Student: How does a binder hold a patch that mixes greasy side chains with charged ones, and rigid helix with loop? That is the problem posed by this site on a GxxExxY protein from Hyphomicrobiales.

The target sequence is: MSEVQDIIRLLQSRRFSLTNEKKLQAEIEVELTAFGIEHEREYRLGAGSIIDFLVKDSIGAEIKLKGSKLNIFRQVERYTGFDEIKRLILVTNVPMGMPPLVNGKPVYVVNLAKAWL

The starting design, a 94-residue minibinder, is: HYSEEERLWLAYFKRTFGGNEALTLKAFNLFLKFGGNDFNRVFMALLFAAENEVEEKYGDKLSDSEYAYYVAQIMQKNYEKLKELLKELKEAKQ

Backbone model:
């Protein structure tokens, strides 16, 4: 069982507010802290890129509640281009999938709308 | 025998196209031939457009299997376009 699967299970086991990205980020941070999962918020990747979470120094997590699917994919593509990101979790309410690998990095989609509805 | 990466992509196409085996194999063969960032960019652009079309027409009224079915129908119509775009990108880089 990978560290990524533990994080995904946590995200799917909780009901989060989906009306505001900043509130959702804060709620996710509370859960990561409560379960003792090391993380950094608003982590600078360089070249002006900031990701919402870097978990256990290798797992990026980005929250997207708005935007086109193509724009969201381009952001995932940007983040997976950084060496610090070994795997990426997209946390979203947009009904979209991702290829299994982007820039050779595993990408996982967690759709919180299904857990909420 | 397929590598682990190739097995992941094959499973992805199977889920995406809702059991349309012919389209699944066609998309997988294009991935094998053109895989990489260019495949991802072209394929995902066409897939998202197909998904948006289905969602605009049917809203939230479809089951997961119905959604995949209609998305696959559009992607099947776009298969030759996908092939041509990938070929053009590969030739432009040579």
């Amino acid at each position: 069982m990978s560290e990524v699967q533990d994080i995904i299970r946590l995200l799917q086991s909780r009901r989060f507010s989906l009306t505001n990205e900043k509130k959702l980020q804060a709620e996710i941070e509370v859960e990561l802290t409560a379960f003792g999962i090391e993380h950094e918020r608003e982590y600078r990747l360089g070249a002006g890129s900031i990701i919402d979470f870097l978990v256990k120094d290798s797992i990026g997590a980005e929250i997207k509640l708005k935007g086109s699917k193509l724009n969201i994919f381009r952001q995932v593509e940007r983040y997976t281009g950084f060496d610090e990101i070994k795997r990426l979790i997209l946390v979203t309410n947009v009904p979209m999938g991702m290829p299994p690998l982007v820039n050779g990095k595993p990408v996982y989609v967690v759709n919180l709308a299904k857990a909420w509805l | 025998h397929y590598s682990e990466e190739e097995r992941l992509w094959l499973a992805y196409f199977k889920r995406t196209f809702g059991g349309n085996e012919a389209l699944t194999l066609k998309a997988f063969n294009l991935f094998l031939k053109f895989g990489g960032n260019d495949f991802n960019r072209v394929f995902m652009a066409l897939l998202f457009a197909a998904e948006n079309e289905v969602e605009e027409k049917y809203g939230d009224k479809l089951s997961d299997s119905e959604y995949a079915y209609y998305v696959a129908q559009i992607m099947q119509k776009n298969y030759e376009k996908l092939k041509e775009l990938l070929k053009e990108l590969k030739e432009a880089k040579q």

Tutor: The target offers K69, L70, F73 and R74 on helix, and a largely nonpolar loop stretch from M96 to L101, with N103 beyond. The binder faces them with its first and third helices. All structures and binding outcomes here are computed, not measured. Each mutant is compared with the template, the best design so far, and swaps are always in the binder.

Student: Categorise F to Y at position 48 with E to K at position 55. F48 lies against target K69, L70, F73 and M96, and E55 forms a salt bridge with K69.

Tutor: Strongly affinity-reducing, by prediction. No reliable bound arrangement emerges, so contacts cannot be read. A hydroxyl in a greasy spot and a lysine facing a lysine are both plausible liabilities.

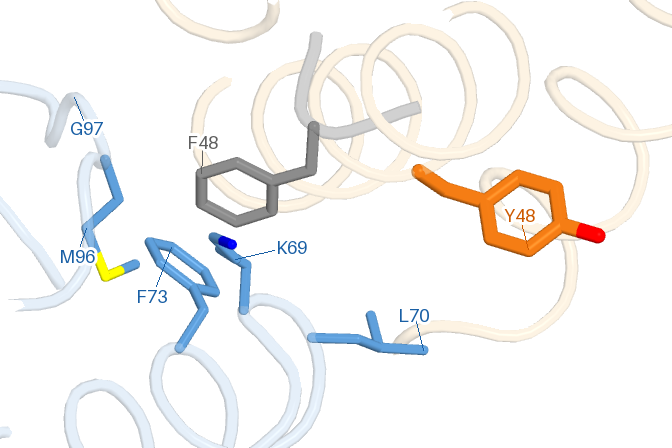
F to Y at position 48 near target K69, L70, F73 and M96, with the old side chain gray, the new orange and target residues blue. Each close-up shows one of several predicted models, with close polar atoms joined by dashes; only those that persist from model to model count as bonds in the text.

Student: Should I expect L to R at position 8 with F to M at position 48 to leave binding intact? L8, on the first helix, touches target P100, while F48 sits on the third.

Tutor: Expect a large predicted change for the worse. The binder shifts. R8 hydrogen-bonds to target Y108 and the backbone of P100 and V107, while M48 loses M96. New hydrogen bonds apparently cannot make up for the altered fit.

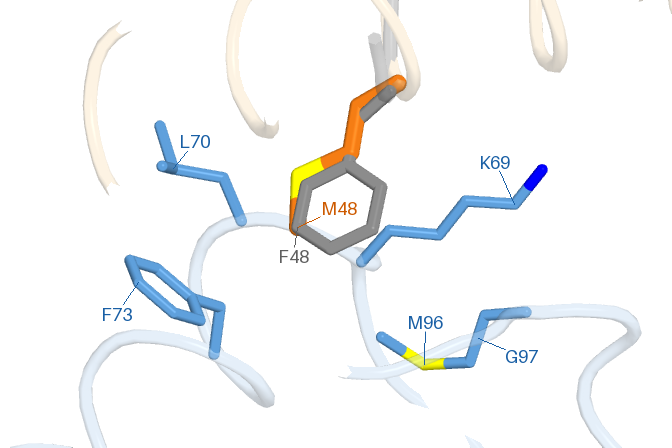
F to M at position 48, beside target K69, L70, F73 and M96.

Student: Would E to Q at position 5 with E to F at position 55 tighten or loosen the grip? E5 rests on target L101, and E55 pairs with K69.

Tutor: Loosen it, in the model. Q5 still touches L101, but F55 finds no lasting partner. The missing salt bridge is the likelier cause.

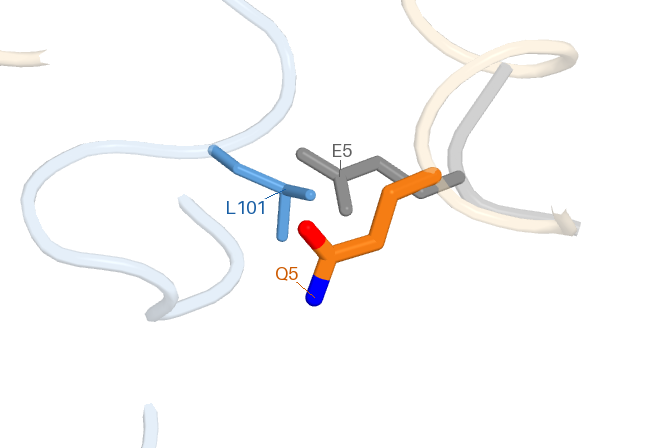
E to Q at position 5, beside target L101.

Student: How would you class E to R at position 55 with Y to Q at position 67? Besides the bridge from E55, target K69 gets a glancing touch from Y67, on the fourth helix.

Tutor: As sharply affinity-reducing in the prediction, with no trustworthy placement of the binder. Arginine may repel K69, though losing the tyrosine could also matter.

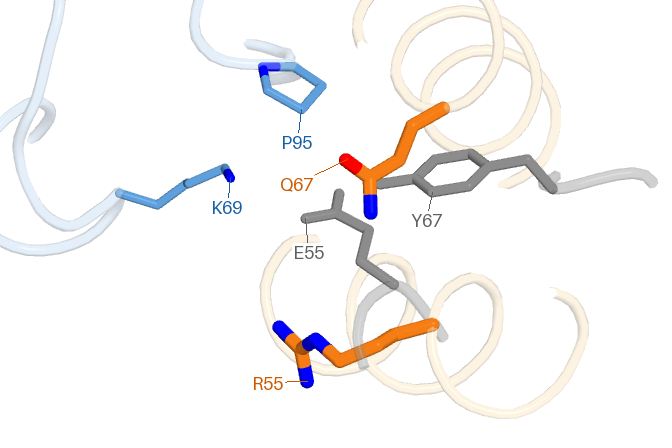
E to R at position 55 and Y to Q at position 67, with target K69 and P95.

Student: Does binding survive N to I at position 40 with F to E at position 48? N40 hydrogen-bonds to the backbone of target L101, and F48 covers the patch around F73.

Tutor: It is predicted to change greatly for the worse. I40 reaches target F73 but cannot make the hydrogen bond. E48 bonds to the backbone of K69 and L70, abandoning F73 and M96, and binder N37 loses target N103. A carboxylate probably substitutes poorly for a ring here.

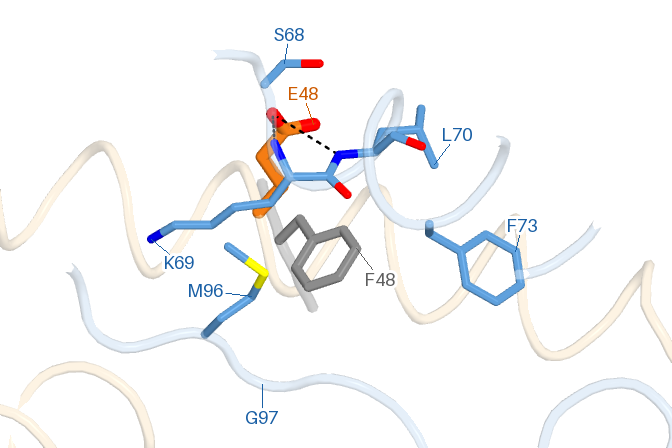
F to E at position 48, with target S68, K69, L70, F73 and M96.

Student: Tighter or looser with Y to Q at position 12 and D to S at position 64? Y12 lies along target M98, P99 and P100, while D64 has no regular partner.

Tutor: Neither, likely: the prediction is about the same, so the template stays. Q12 keeps only P100, and S64 makes no lasting contact. Binder M44 gains target G97 and M98, and E51 gains M96, which may compensate.

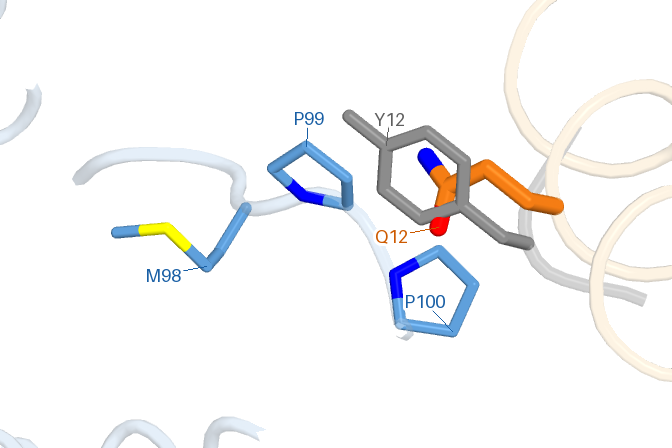
Y to Q at position 12, beside target M98, P99 and P100.

Student: Categorise Y to W at position 12, on that same loop, together with E to K at position 55, the partner of target K69.

Tutor: Affinity-reducing, as computed. W12 keeps the loop contacts and adds a hydrogen bond to the backbone of target M98. But K55 has no partner, and binder N40 loses its bond to L101. Those losses seem to outweigh any gain.

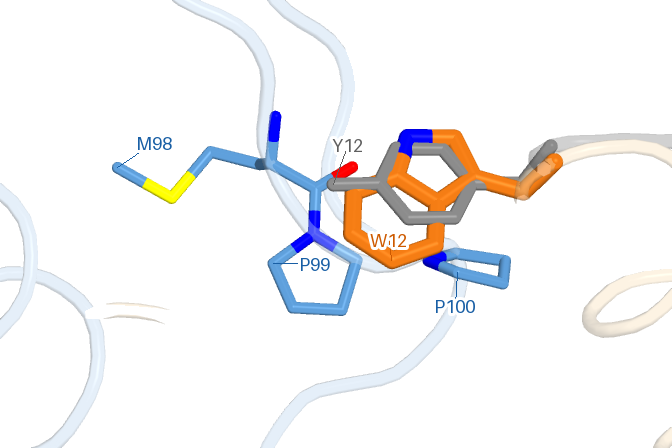
Y to W at position 12, beside target M98, P99 and P100.

Student: Should F to E at position 48 with Y to R at position 67 change binding? Both old rings meet target K69, Y67 only faintly.

Tutor: Yes, for the worse, the model says. E48 hydrogen-bonds to target S68 and the L70 backbone but leaves F73 and M96, and R67 holds nothing. The E55 salt bridge and N40 hydrogen bond also vanish. Again, polar contacts seem not to repay the lost nonpolar cover.

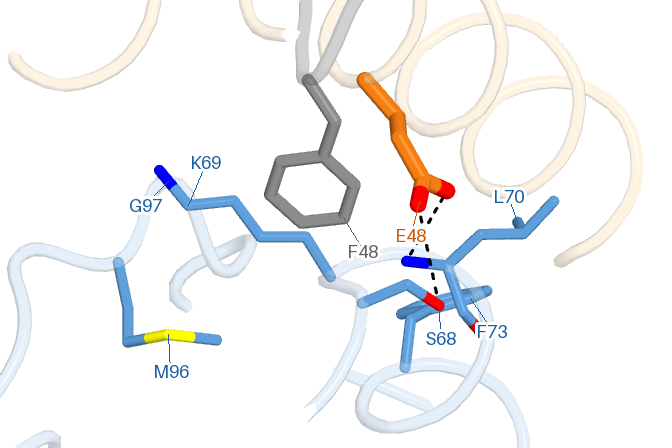
F to E at position 48, near target S68, K69, L70 and F73.

Student: Would L to A at position 8, against target P100, with E to D at position 55, against K69, tighten the grip?

Tutor: It is predicted to loosen it. A8 still touches P100 and D55 still bridges to K69, so the contacts explain little. Alanine may simply bury less surface.

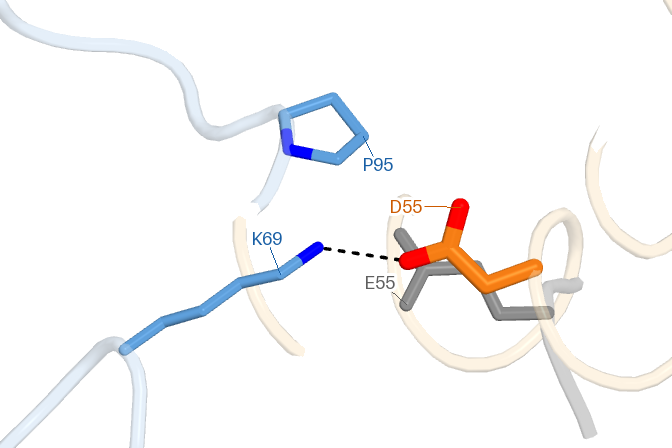
E to D at position 55, with target K69 and P95.

Student: Which category fits R to K at position 41 with M to F at position 44? R41 forms a salt bridge with target E77, and M44 nestles against F73 and P99.

Tutor: Heavily affinity-reducing, by prediction. K41 only grazes E77. F44 keeps the same partners, but binder Y12 loses target P100 and N40 loses its bond to L101. Perhaps the rigid ring wedges the loop away.

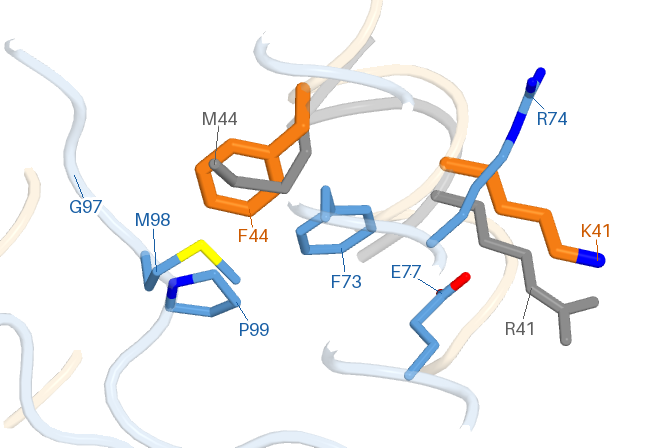
R to K at position 41 and M to F at position 44, with target F73, R74, E77 and P99.

Student: Is binding left intact by F to M at position 48 with E to R at position 55? Both old residues contact target K69, and F48 also reaches L70, F73 and M96.

Tutor: No, the computed change is much for the worse. M48 keeps only K69 and L70, and R55 puts positive charge near K69. Thinner packing and repulsion probably both contribute.

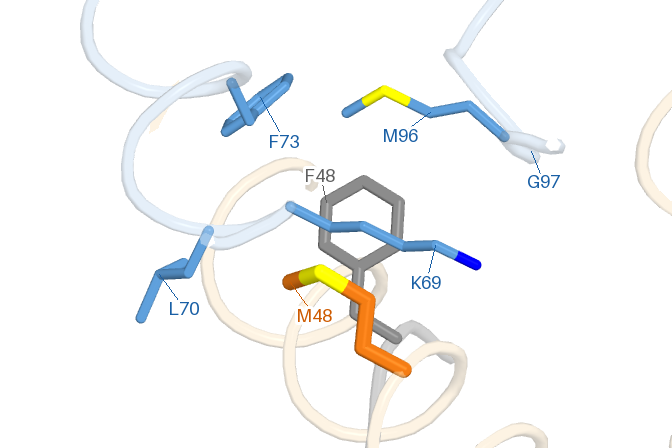
F to M at position 48, near target K69, L70, F73 and M96.

Student: What happens to the grip with F to V at position 48 and E to L at position 51? F48 spans the greasy patch, and E51 also forms a salt bridge with target K69.

Tutor: It loosens greatly in the model, and the binder shifts. V48 touches only target F73, L51 settles on L70 and F73, and binder N37 and R41 lose their polar links. Being nonpolar is apparently not enough without the matching shape.

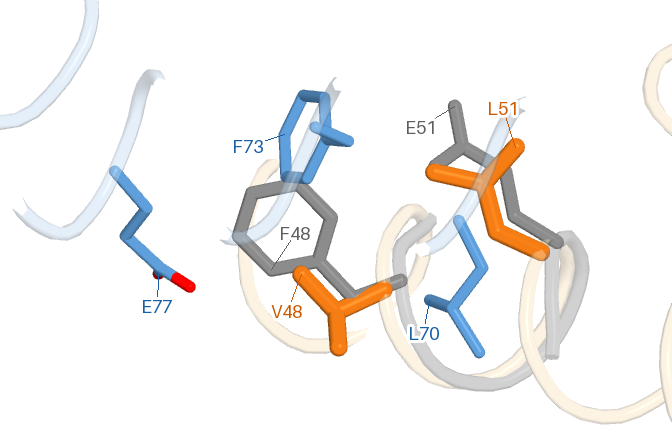
F to V at position 48 and E to L at position 51, with target L70, F73 and E77, the old binder overlaid on the new pose.

Student: Categorise W to M at position 9 with E to D at position 55. W9 leans on target P99 and P100, and E55 pairs with K69.

Tutor: Affinity-enhancing, by prediction, and this mutant becomes the template. M9 touches just P100, and D55 keeps the bridge. Binder N37 gains a hydrogen bond to the backbone of target N103, and N40 reaches P99. Flexible methionine may let the loop settle closer. D55 also appeared in a weaker mutant, which hints at M9, but neither swap is tested alone.

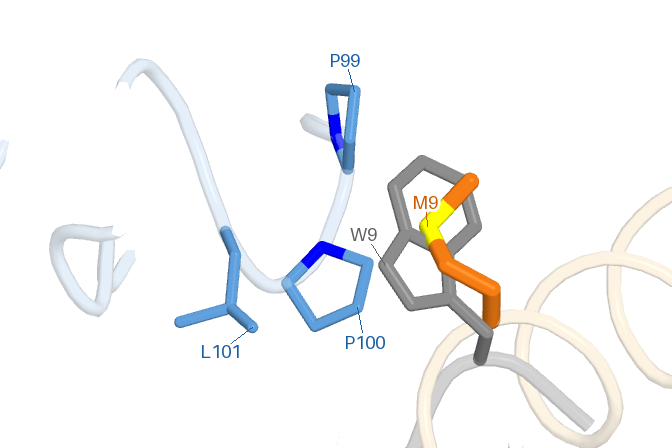
W to M at position 9, beside target P99, P100 and L101.

Student: Should I expect R to E at position 41 with A to P at position 45 to change binding? In this template R41 bridges to target E77 but sits near the positive R74, and A45 just brushes L70.

Tutor: Expect a predicted change for the better, so both swaps join the template. P45 rests against L70, and E41 only skims R74. Binder Y12 and E51 gain hydrogen bonds to the backbone of target G97, while the recent N37 and N40 gains disappear. Relieved repulsion and extra packing may outweigh the lost bridge and proline's usual cost in a helix, though the credit cannot be divided.

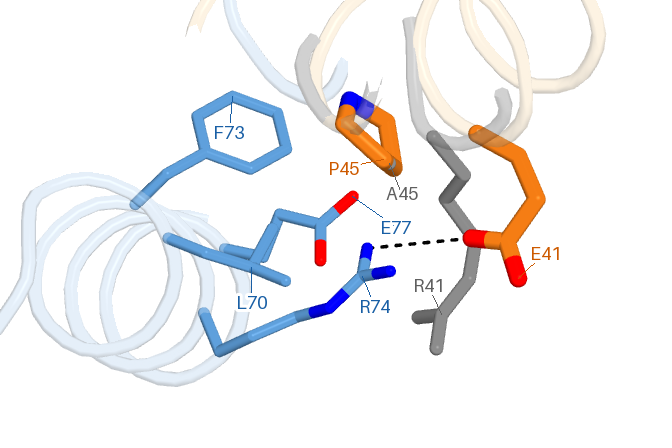
R to E at position 41 and A to P at position 45, with target L70, F73, R74 and E77.

Student: Would T to Q at position 16 with F to L at position 28, on the first and second helices, tighten or loosen the grip? Neither old residue holds the target.

Tutor: Loosen it greatly, the prediction says, with the binder docking differently. Neither new residue holds the target either, so direct contacts give no explanation. The swaps might disturb the binder's own helix packing.

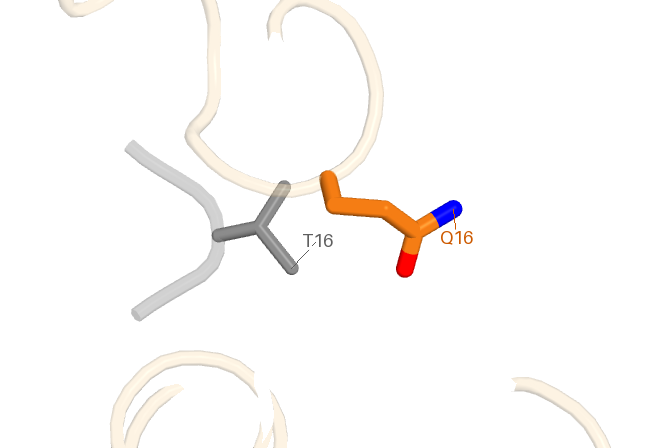
T to Q at position 16, the old binder overlaid on the new pose, with no target residue near enough to draw.

Student: Classify E to M at position 5 with E to G at position 51. E5 touches target L101, and E51 now links K69 and the G97 backbone.

Tutor: Strongly affinity-reducing, as modelled. M5 keeps L101, but G51 makes neither polar link and hardly reaches K69. That loss is the likely cause, and glycine may also weaken the helix.

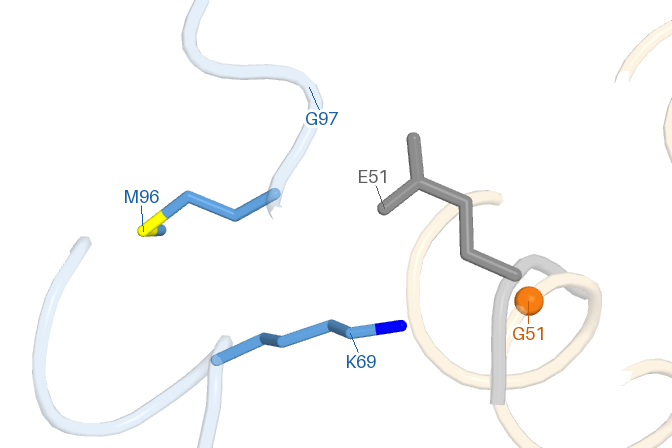
E to G at position 51, with target K69, M96 and G97.

Student: Does binding hold with M to L at position 44 and E to M at position 51? M44 meets target F73 and P99, and E51 has those same polar links.

Tutor: It changes much for the worse, by prediction. L44 keeps its partners. M51 touches K69 and G97 but offers neither salt bridge nor hydrogen bond, suggesting that the carboxylate matters more than filling the space. Leucine's branching could contribute too.

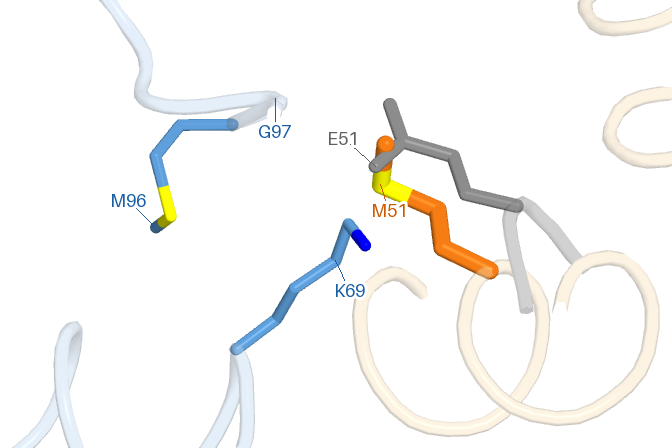
E to M at position 51, with target K69, M96 and G97.

Student: Which design is best overall?

Tutor: The template carrying W to M at position 9, R to E at position 41, A to P at position 45 and E to D at position 55. It is predicted to bind better than the start, with a confidently modelled interface.

Its sequence is: HYSEEERLMLAYFKRTFGGNEALTLKAFNLFLKFGGNDFNEVFMPLLFAAENEVDEKYGDKLSDSEYAYYVAQIMQKNYEKLKELLKELKEAKQ

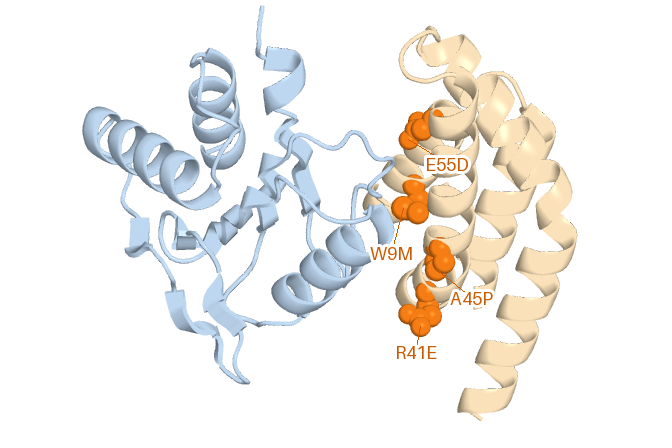
The final complex, with the target pale blue, the binder pale orange and side chains that differ from the start as orange spheres.

Student: So what does this target want from a binder?

Tutor: The predictions favor a nonpolar center with acids at its edge, although paired swaps leave individual roles inferred. On the binder's third helix, they favor F48 over target L70, F73 and M96, flexible M44 against F73 and P99, and P45 against L70, together with E41 in place of an arginine near R74. E51 and an acid at position 55 pair with target K69, and N37 hydrogen-bonds to N103.

On the first helix, L8, M9 and Y12 cover the target's proline-containing loop, with glutamine appearing tolerable at position 12. The predictions count against replacing F48 or M44, removing the acids facing K69, or putting positive charge at position 55. They also caution against assuming that residues away from the interface are free to change.